# A helical minibinder against a DUF523 domain-containing protein

The starting design was a 72-residue minibinder that lay against its target, a DUF523 domain-containing protein, mainly through its first and third helices.

Target sequence: MARETVLVSLCAFGVPCRYHGQTHKMGHELFKRKRVAALMERYEVLPLCGEMLGGLPTPRPPCEVVKQDGAIVVHERGGDRVYTQEYFKGARQAVRLCEIYGVKKAYLLKNSPMCGPGYGILARMLEKHGIVVRPL

Starting binder: RSEDEEAKRLLVQQLRGIVGSPRAERIARLIVELLRRGSSREILEAYSEIIAAARRGDFEKAERIAARLLER

Modelled complex:
């Protein structure tokens, strides 16, 4: 019997794909390894990073999600660069992978303009497609 | 074009930005093949090790780890 497949933020695996290009040693290793290990006991895991799917480099500028003239925009924090297209592209591609793999649940990192449950571009798009988003 | 090929393309796209070299394509394809086998603990733990080696430019190590797991 095939186990259910769930999406997990790629950064939870110690991959240096966060905006600063580094893996956080202490909290990342201790907390995320235990959470991911528990998920792997129950599920097949699909590790994805929406920002990388959207073509953003690592490292990259820190970004934030804002509302601008009635639209959702993702821009560089404290700068003029806009990354809205890359974020939405990455989220659409992650949703497409979820469709192909039959994903119904996602465990996403907190405090991320892409993954943040409740506000991140990917988190919002997954929920619109009926995928349950939970904080990792 | 099959959904399997679409999934492979998207997963490879994810990894190109991390490694940033012509050998990134080969490493990414090996990782995708490993993921198609399922998400065993061994494969997922090797995932970060393979990418970390490739980021350091140690493509021989990255390929060796992936190839060894594919043989199993």
């Amino acid at each position: 019997m095939a186990r259910e497949t769930v999406l997990v933020s790629l950064c939870a695996f110690g991959v240096p794909c966060r905006y600063h290009g580094q893996t956080h040693k202490m909290g990342h290793e201790l907390f995320k390894r235990k959470r991911v290990a528990a998920l792997m006991e129950r599920y097949e895991v699909l590790p994805l990073c929406g920002e990388m799917l959207g073509g953003l480099p690592t490292p990259r500028p820190p970004c934030e999600v804002v509302k601008q003239d009635g639209a959702i925009v993702v821009h560089e924090r404290g700068g003029d660069r806009v990354y809205t297209q890359e974020y939405f592209k990455g989220a659409r591609q992650a949703v497409r992978l979820c469709e192909i793999y039959g994903v119904k649940k996602a465990y996403l990192l907190k405090n991320s303009p892409m993954c943040g449950p409740g506000y991140g571009i990917l988190a919002r798009m997954l929920e619109k497609h009926g995928i349950v988003v939970r904080p990792l | 074009r099959s959904e399997d090929e679409e999934a492979k393309r998207l997963l490879v796209q994810q990894l190109r930005g991390i490694v940033g070299s012509p050998r990134a394509e080969r490493i990414a394809r090996l990782i995708v093949e490993l993921l198609r086998r399922g998400s065993s603990r061994e494969i997922l733990e090797a995932y970060s090790e393979i990418i970390a080696a490739a980021r350091r430019g140690d493509f021989e190590k990255a390929e060796r780890i992936a190839a060894r797991l594919l043989e199993r």

Helix 1 covered the target's Leu53, Leu97 and Ile100 and formed salt bridges with its Arg96. A binder loop hydrogen-bonded to the target strand at Glu44 and Val45, while helix 3 ran past target Phe13, Val15 and Pro16. All structures and binding effects described here were computed by a predictive model, and none was measured.

Each variant was compared with its parent, the best design up to that point.

## 1. E6G/Q14R/S48A

Binder Glu6 paired with target Arg96, Gln14 hydrogen-bonded to the target backbone at Pro47 and Cys49, and Ser48 did so at Phe13. Computed binding fell sharply, and no reliable pose emerged. Arginine may have fitted poorly where glutamine's neutral amide met the backbone, although the edits were not tested separately.

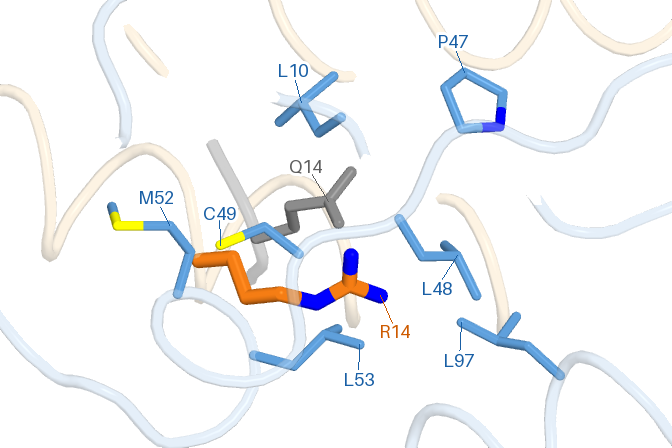
Q14R overlaid on the parent's pose, with the old side chain gray, the new one orange and target residues, including Pro47 and Cys49, blue. These views use one predicted model apiece and draw its polar contacts as dashes; a bond that most other predictions lack is treated as absent in the text.

## 2. A7E/L10V/Q13E

In helix 1, Ala7 touched target Ile100 and Tyr101, Leu10 lay against target Gln93 and Leu97, and Gln13 grazed target Leu53. The edits were predicted to impair binding severely. The binder's placement became uncertain, perhaps because they brought charge to a largely nonpolar patch while shortening a packing side chain.

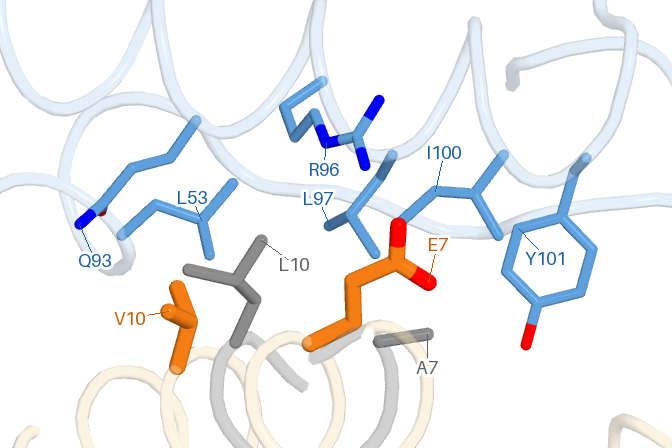
L10V and A7E overlaid on the parent's pose, near target Leu97, Ile100 and Tyr101.

## 3. L10V/I18F/L35Y

The binder's Leu10 rested on target Gln93 and Leu97, its Ile18 on target Met52, and its Leu35 on target Pro47. The modelled interaction became far weaker, with no dependable pose. All three replacements could still make nonpolar contacts, which suggested that shape mattered too.

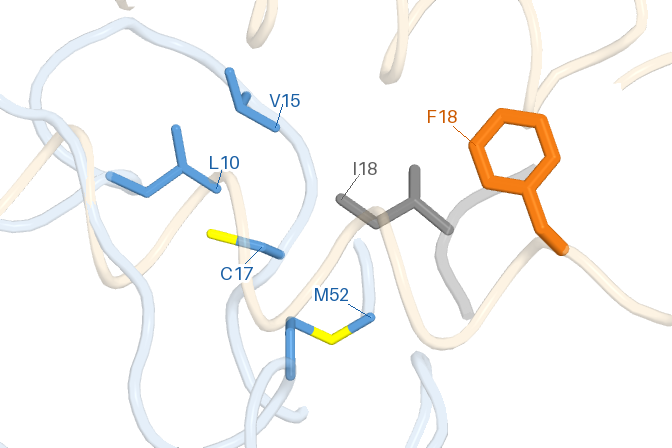
I18F overlaid on the parent's pose, beside target Val15, Cys17 and Met52.

## 4. E3D/L35E

Binder Glu3 paired with target Arg96 and touched the neighbouring Ile100, while binder Leu35 covered target Pro47. Predicted affinity decreased. Asp3 kept the old contacts, but Glu35 found no steady partner, and the binder shifted, losing the hydrogen bonds from its Ser39 to target Glu44. Exchanging a nonpolar contact for a carboxylate at position 35 was the likelier cause.

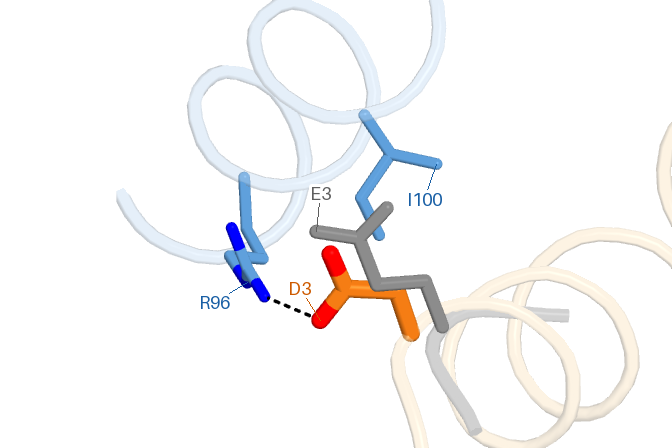
E3D beside target Arg96 and Ile100.

## 5. L10F/L11Y

These adjacent binder leucines both met target Leu97, and the first also reached target Gln93. The modelled interface deteriorated greatly. No trustworthy arrangement remained, possibly because two aromatic rings were too bulky to fit between the binder and target helices.

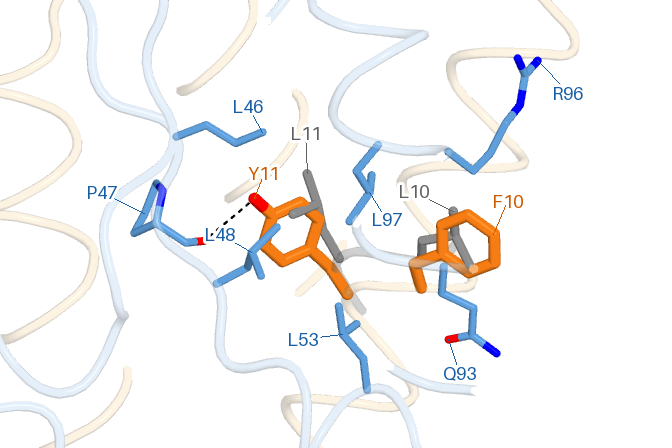
L10F and L11Y near target Leu48, Gln93 and Leu97.

## 6. A7Y/I18V/Y47N

Binder Ala7 faced target Ile100 and Tyr101, Ile18 met target Met52, and Tyr47 leaned on the target's Leu10 and Pro47. Computed binding dropped steeply, leaving the pose unresolved. Crowding at position 7 and lost nonpolar surface at the other two positions were both plausible causes.

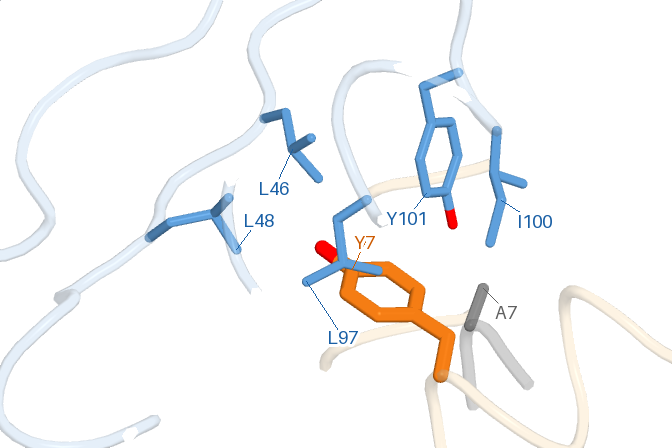
A7Y overlaid on the parent's pose, near target Leu97, Ile100 and Tyr101.

## 7. A7R/S48Y/R55L

Binder Ala7 sat against target Ile100 and Tyr101, while Ser48 and Arg55 hydrogen-bonded to the target backbone at Phe13 and Pro16, respectively. Predicted affinity decreased greatly, and the binder could not be placed reliably. Large side chains may not have fitted the two small sites, and leucine's side chain could not replace arginine as a hydrogen-bond donor.

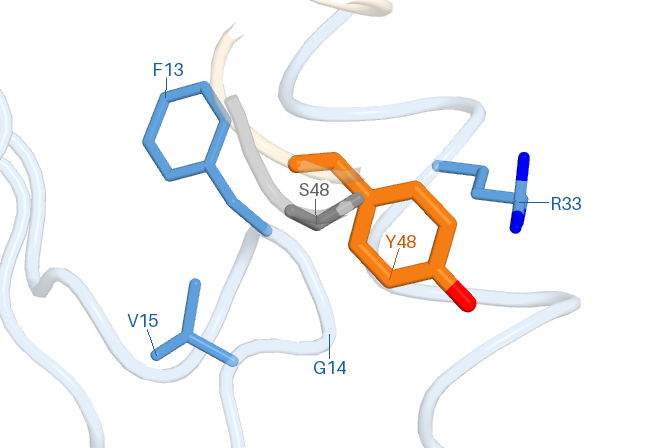
S48Y overlaid on the parent's pose, near target Phe13, Gly14 and Val15.

## 8. L15A/S39R/R41K

Binder Leu15 had no stable target contact, Ser39 hydrogen-bonded to target Glu44 and Val45, and Arg41 touched target Met40. The combination was predicted to improve binding and became the parent.

Ala15 still had no partner, Lys41 kept the contact with target Met40, and Arg39 only brushed target Glu44. A positive charge near that glutamate may have helped, but the contacts did not explain the gain.

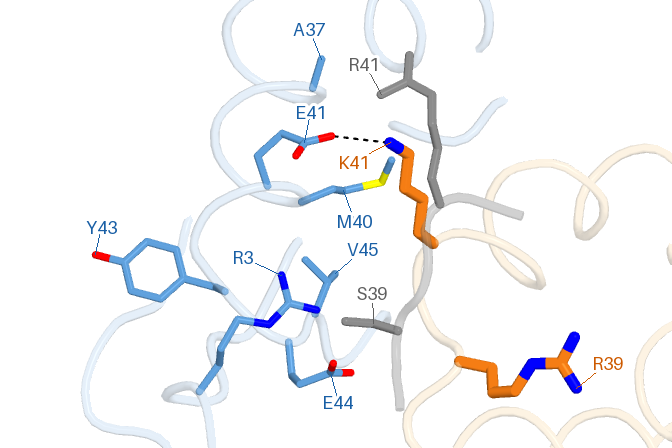
S39R and R41K near target Met40, Glu44 and Val45.

## 9. L11I/R36L

In the new parent, Leu11 nestled against target Leu97 and Tyr101, and Arg36 just reached that tyrosine. The modelled interaction weakened greatly, and no credible pose remained. Isoleucine branches closer to the backbone than leucine and may have disturbed the helix packing, though removing Arg36 could also have contributed.

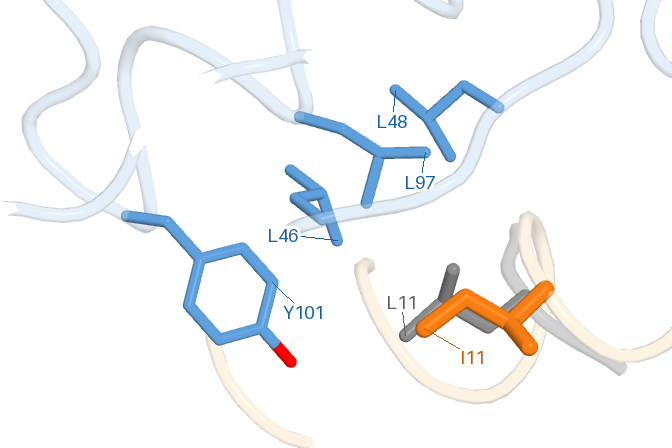
L11I among target Leu46, Leu48, Leu97 and Tyr101.

## 10. G17A/I51V

Binder Gly17 lay at the edge of target Met52, and Ile51 covered target Val15 and Pro16. Computed binding went up, and both edits were carried forward.

Ala17 now rested against target Met52, while Val51 retained only target Pro16. Alanine adds a methyl group and favors a helix more than glycine does, so it plausibly helped, but its effect was not isolated.

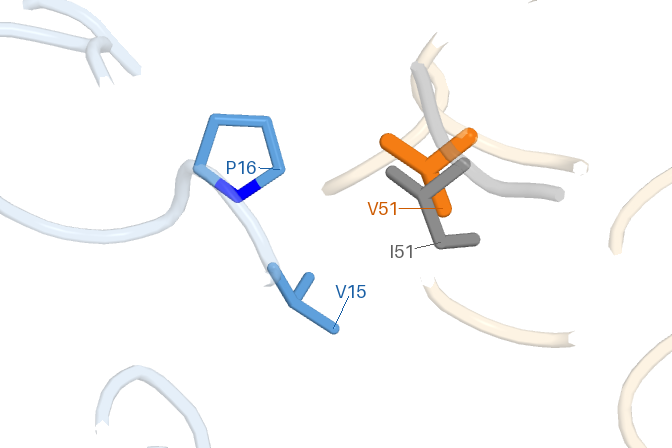
I51V beside target Val15 and Pro16.

## 11. I18F/R55S

Binder Ile18 now sat among target Leu10, Val15, Cys17 and Met52. Binder Arg55 hydrogen-bonded to the target backbone at Pro16 and Gly21 and also touched target Thr58. With both replaced, the modelled interface deteriorated.

Phe18 kept the nonpolar contacts except target Cys17, whereas Ser55 merely skimmed target Pro16. Serine was probably too short to reach the backbone carbonyls that arginine had engaged.

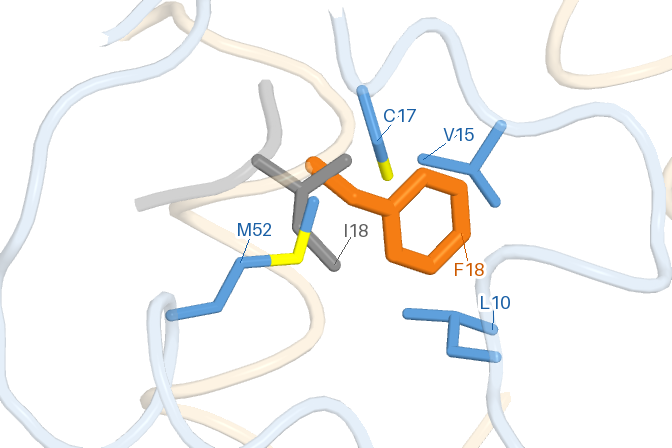
I18F among target Leu10, Val15, Cys17 and Met52.

## 12. S40T/S48G/A52I

Binder Ser40 grazed target Met40 and Glu44, Ser48 hydrogen-bonded to the target backbone at Gly14, and Ala52 had no steady partner. Predicted affinity increased, making this variant the parent.

The new contacts were all faint: Thr40 with target Met40, Gly48 with target Val15 and Pro16, and Ile52 with target Pro16 and Thr23. The serine's hydrogen bond was thus dispensable here. Helix 3 may have fitted the target loop better, although such light contacts left the reason unclear.

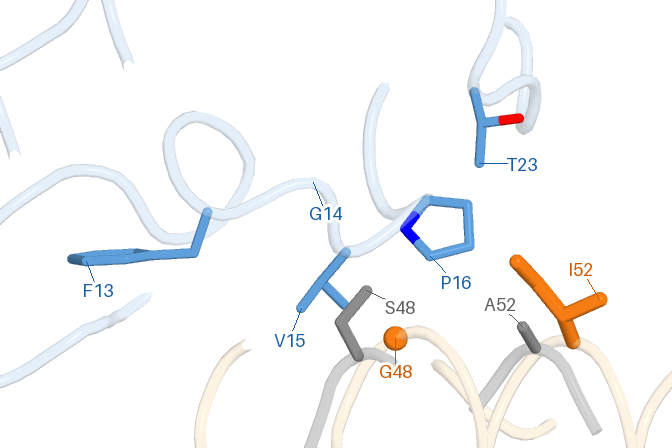
S48G and A52I near target Gly14, Val15, Pro16 and Thr23.

## 13. T40E/K41W/Y47M

Binder Thr40 and Lys41 lightly touched target Met40, while Tyr47 lay on target Leu10 and Val15. The edits were predicted to impair binding strongly.

Glu40 remained peripheral, and Trp41 spread over target Arg33, Val36 and Met40, but Met47 lost target Leu10. The tyrosine ring may have been worth more than the surface that tryptophan added.

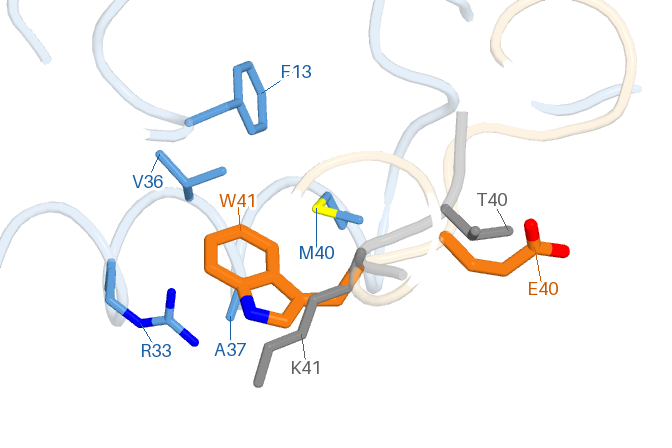
K41W and T40E near target Arg33, Val36 and Met40.

## 14. R23V/A62V

Neither Arg23, in a binder loop, nor Ala62, in helix 4, made steady contact with the target. Computed binding went down. The valines made none either, yet contacts changed elsewhere, and a salt bridge that binder Arg39 had by then formed with target Glu44 disappeared. An indirect effect on the binder's fold was possible.

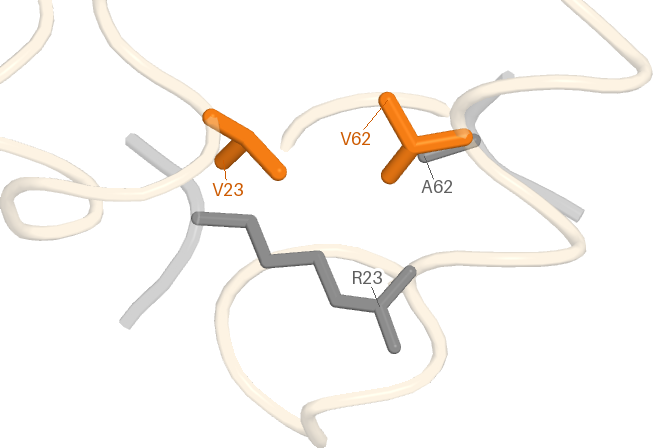
R23V and A62V with the parent overlaid on the variant's pose and no target residue near enough to draw.

## 15. A17K/Y47H

In this parent, Ala17 only brushed target Met52, and Tyr47 covered target Leu10 and Val15. The modelled interaction got much weaker.

Lys17 lay along target Met52, Gly55 and Leu56 and hydrogen-bonded to that glycine's backbone. However, His47 kept only target Val15, and binder Ile18 lost target Val15 and Cys17. As in variant 13, added contacts apparently could not offset replacing Tyr47, though the lysine may have carried its own cost.

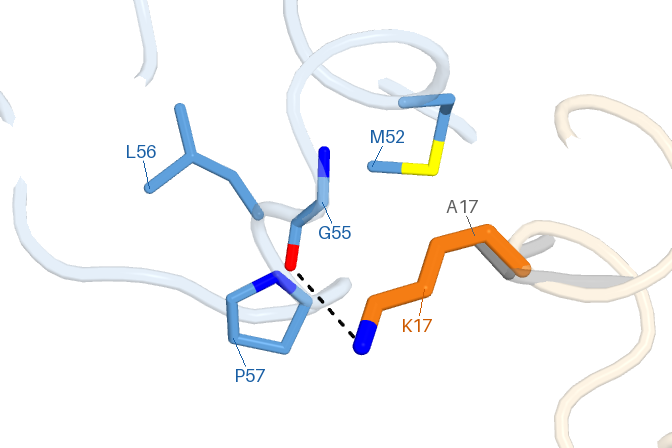
A17K beside target Met52, Gly55 and Leu56.

## 16. Q13Y/Q14W/Y47G

Binder Gln13 hydrogen-bonded to target Gln93 and the backbone of target Leu53. Binder Gln14 met the target's Leu48, Leu53 and Cys49 backbone, and Tyr47 covered target Leu10 and Val15. Predicted affinity fell drastically, with no well-defined pose. The likely reason was that bulky rings displaced hydrogen-bonding amides while glycine left a gap.

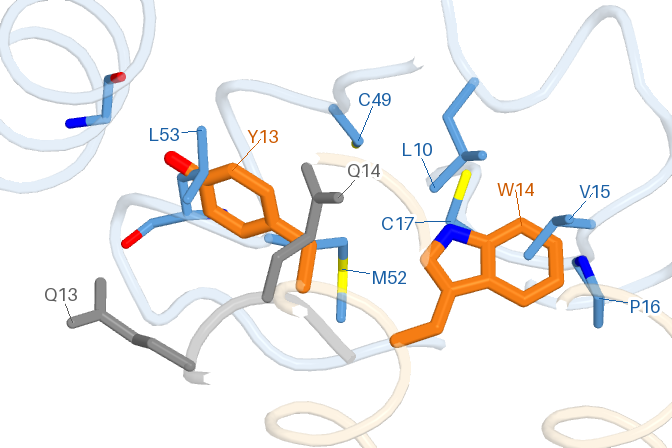
Q14W and Q13Y overlaid on the parent's pose, near target Cys49, Met52 and Leu53.

## What the target asked of a binder

Variant 12 was the best design overall, carrying L15A/G17A/S39R/S40T/R41K/S48G/I51V/A52I. Its interface was modelled with confidence, and its predicted binding was far stronger than that of the starting design.

Final binder: RSEDEEAKRLLVQQARAIVGSPRAERIARLIVELLRRGRTKEILEAYGEIVIAARRGDFEKAERIAARLLER

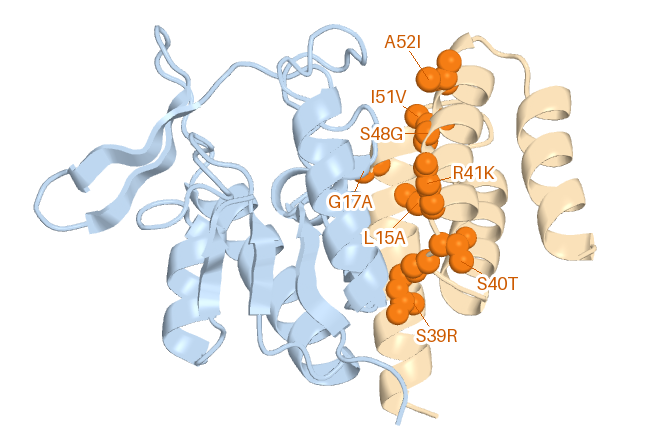
The final complex, with the target pale blue, the binder pale orange and side chains that differ from the start as orange spheres.

Because edits always came in groups, preferences at single positions remained inferences. On binder helix 1, the predictions favored acidic residues at 3 and 6 beside target Arg96, a small Ala7 against target Ile100, and leucines at 10 and 11 on target Leu97. Glutamines at 13 and 14 supplied hydrogen bonds to the target backbone, and Ile18 fitted among target Val15, Cys17 and Met52.

Further along the binder, Arg39 paired with target Glu44, and Leu44 covered target Phe13 and Pro47. The predictions favored tyrosine at 47 over target Leu10 and Val15, small residues at 48 and 51 along the target loop, and a long hydrogen-bond donor, Arg55, reaching that loop's backbone.

They disfavored bulk or charge at binder positions 7 and 14, reshaped side chains at 10, 11 and 18, an acid at 35, and every combination that replaced Tyr47 or Arg55. The predicted gains came from edits around these central contacts that left the residues making them in place.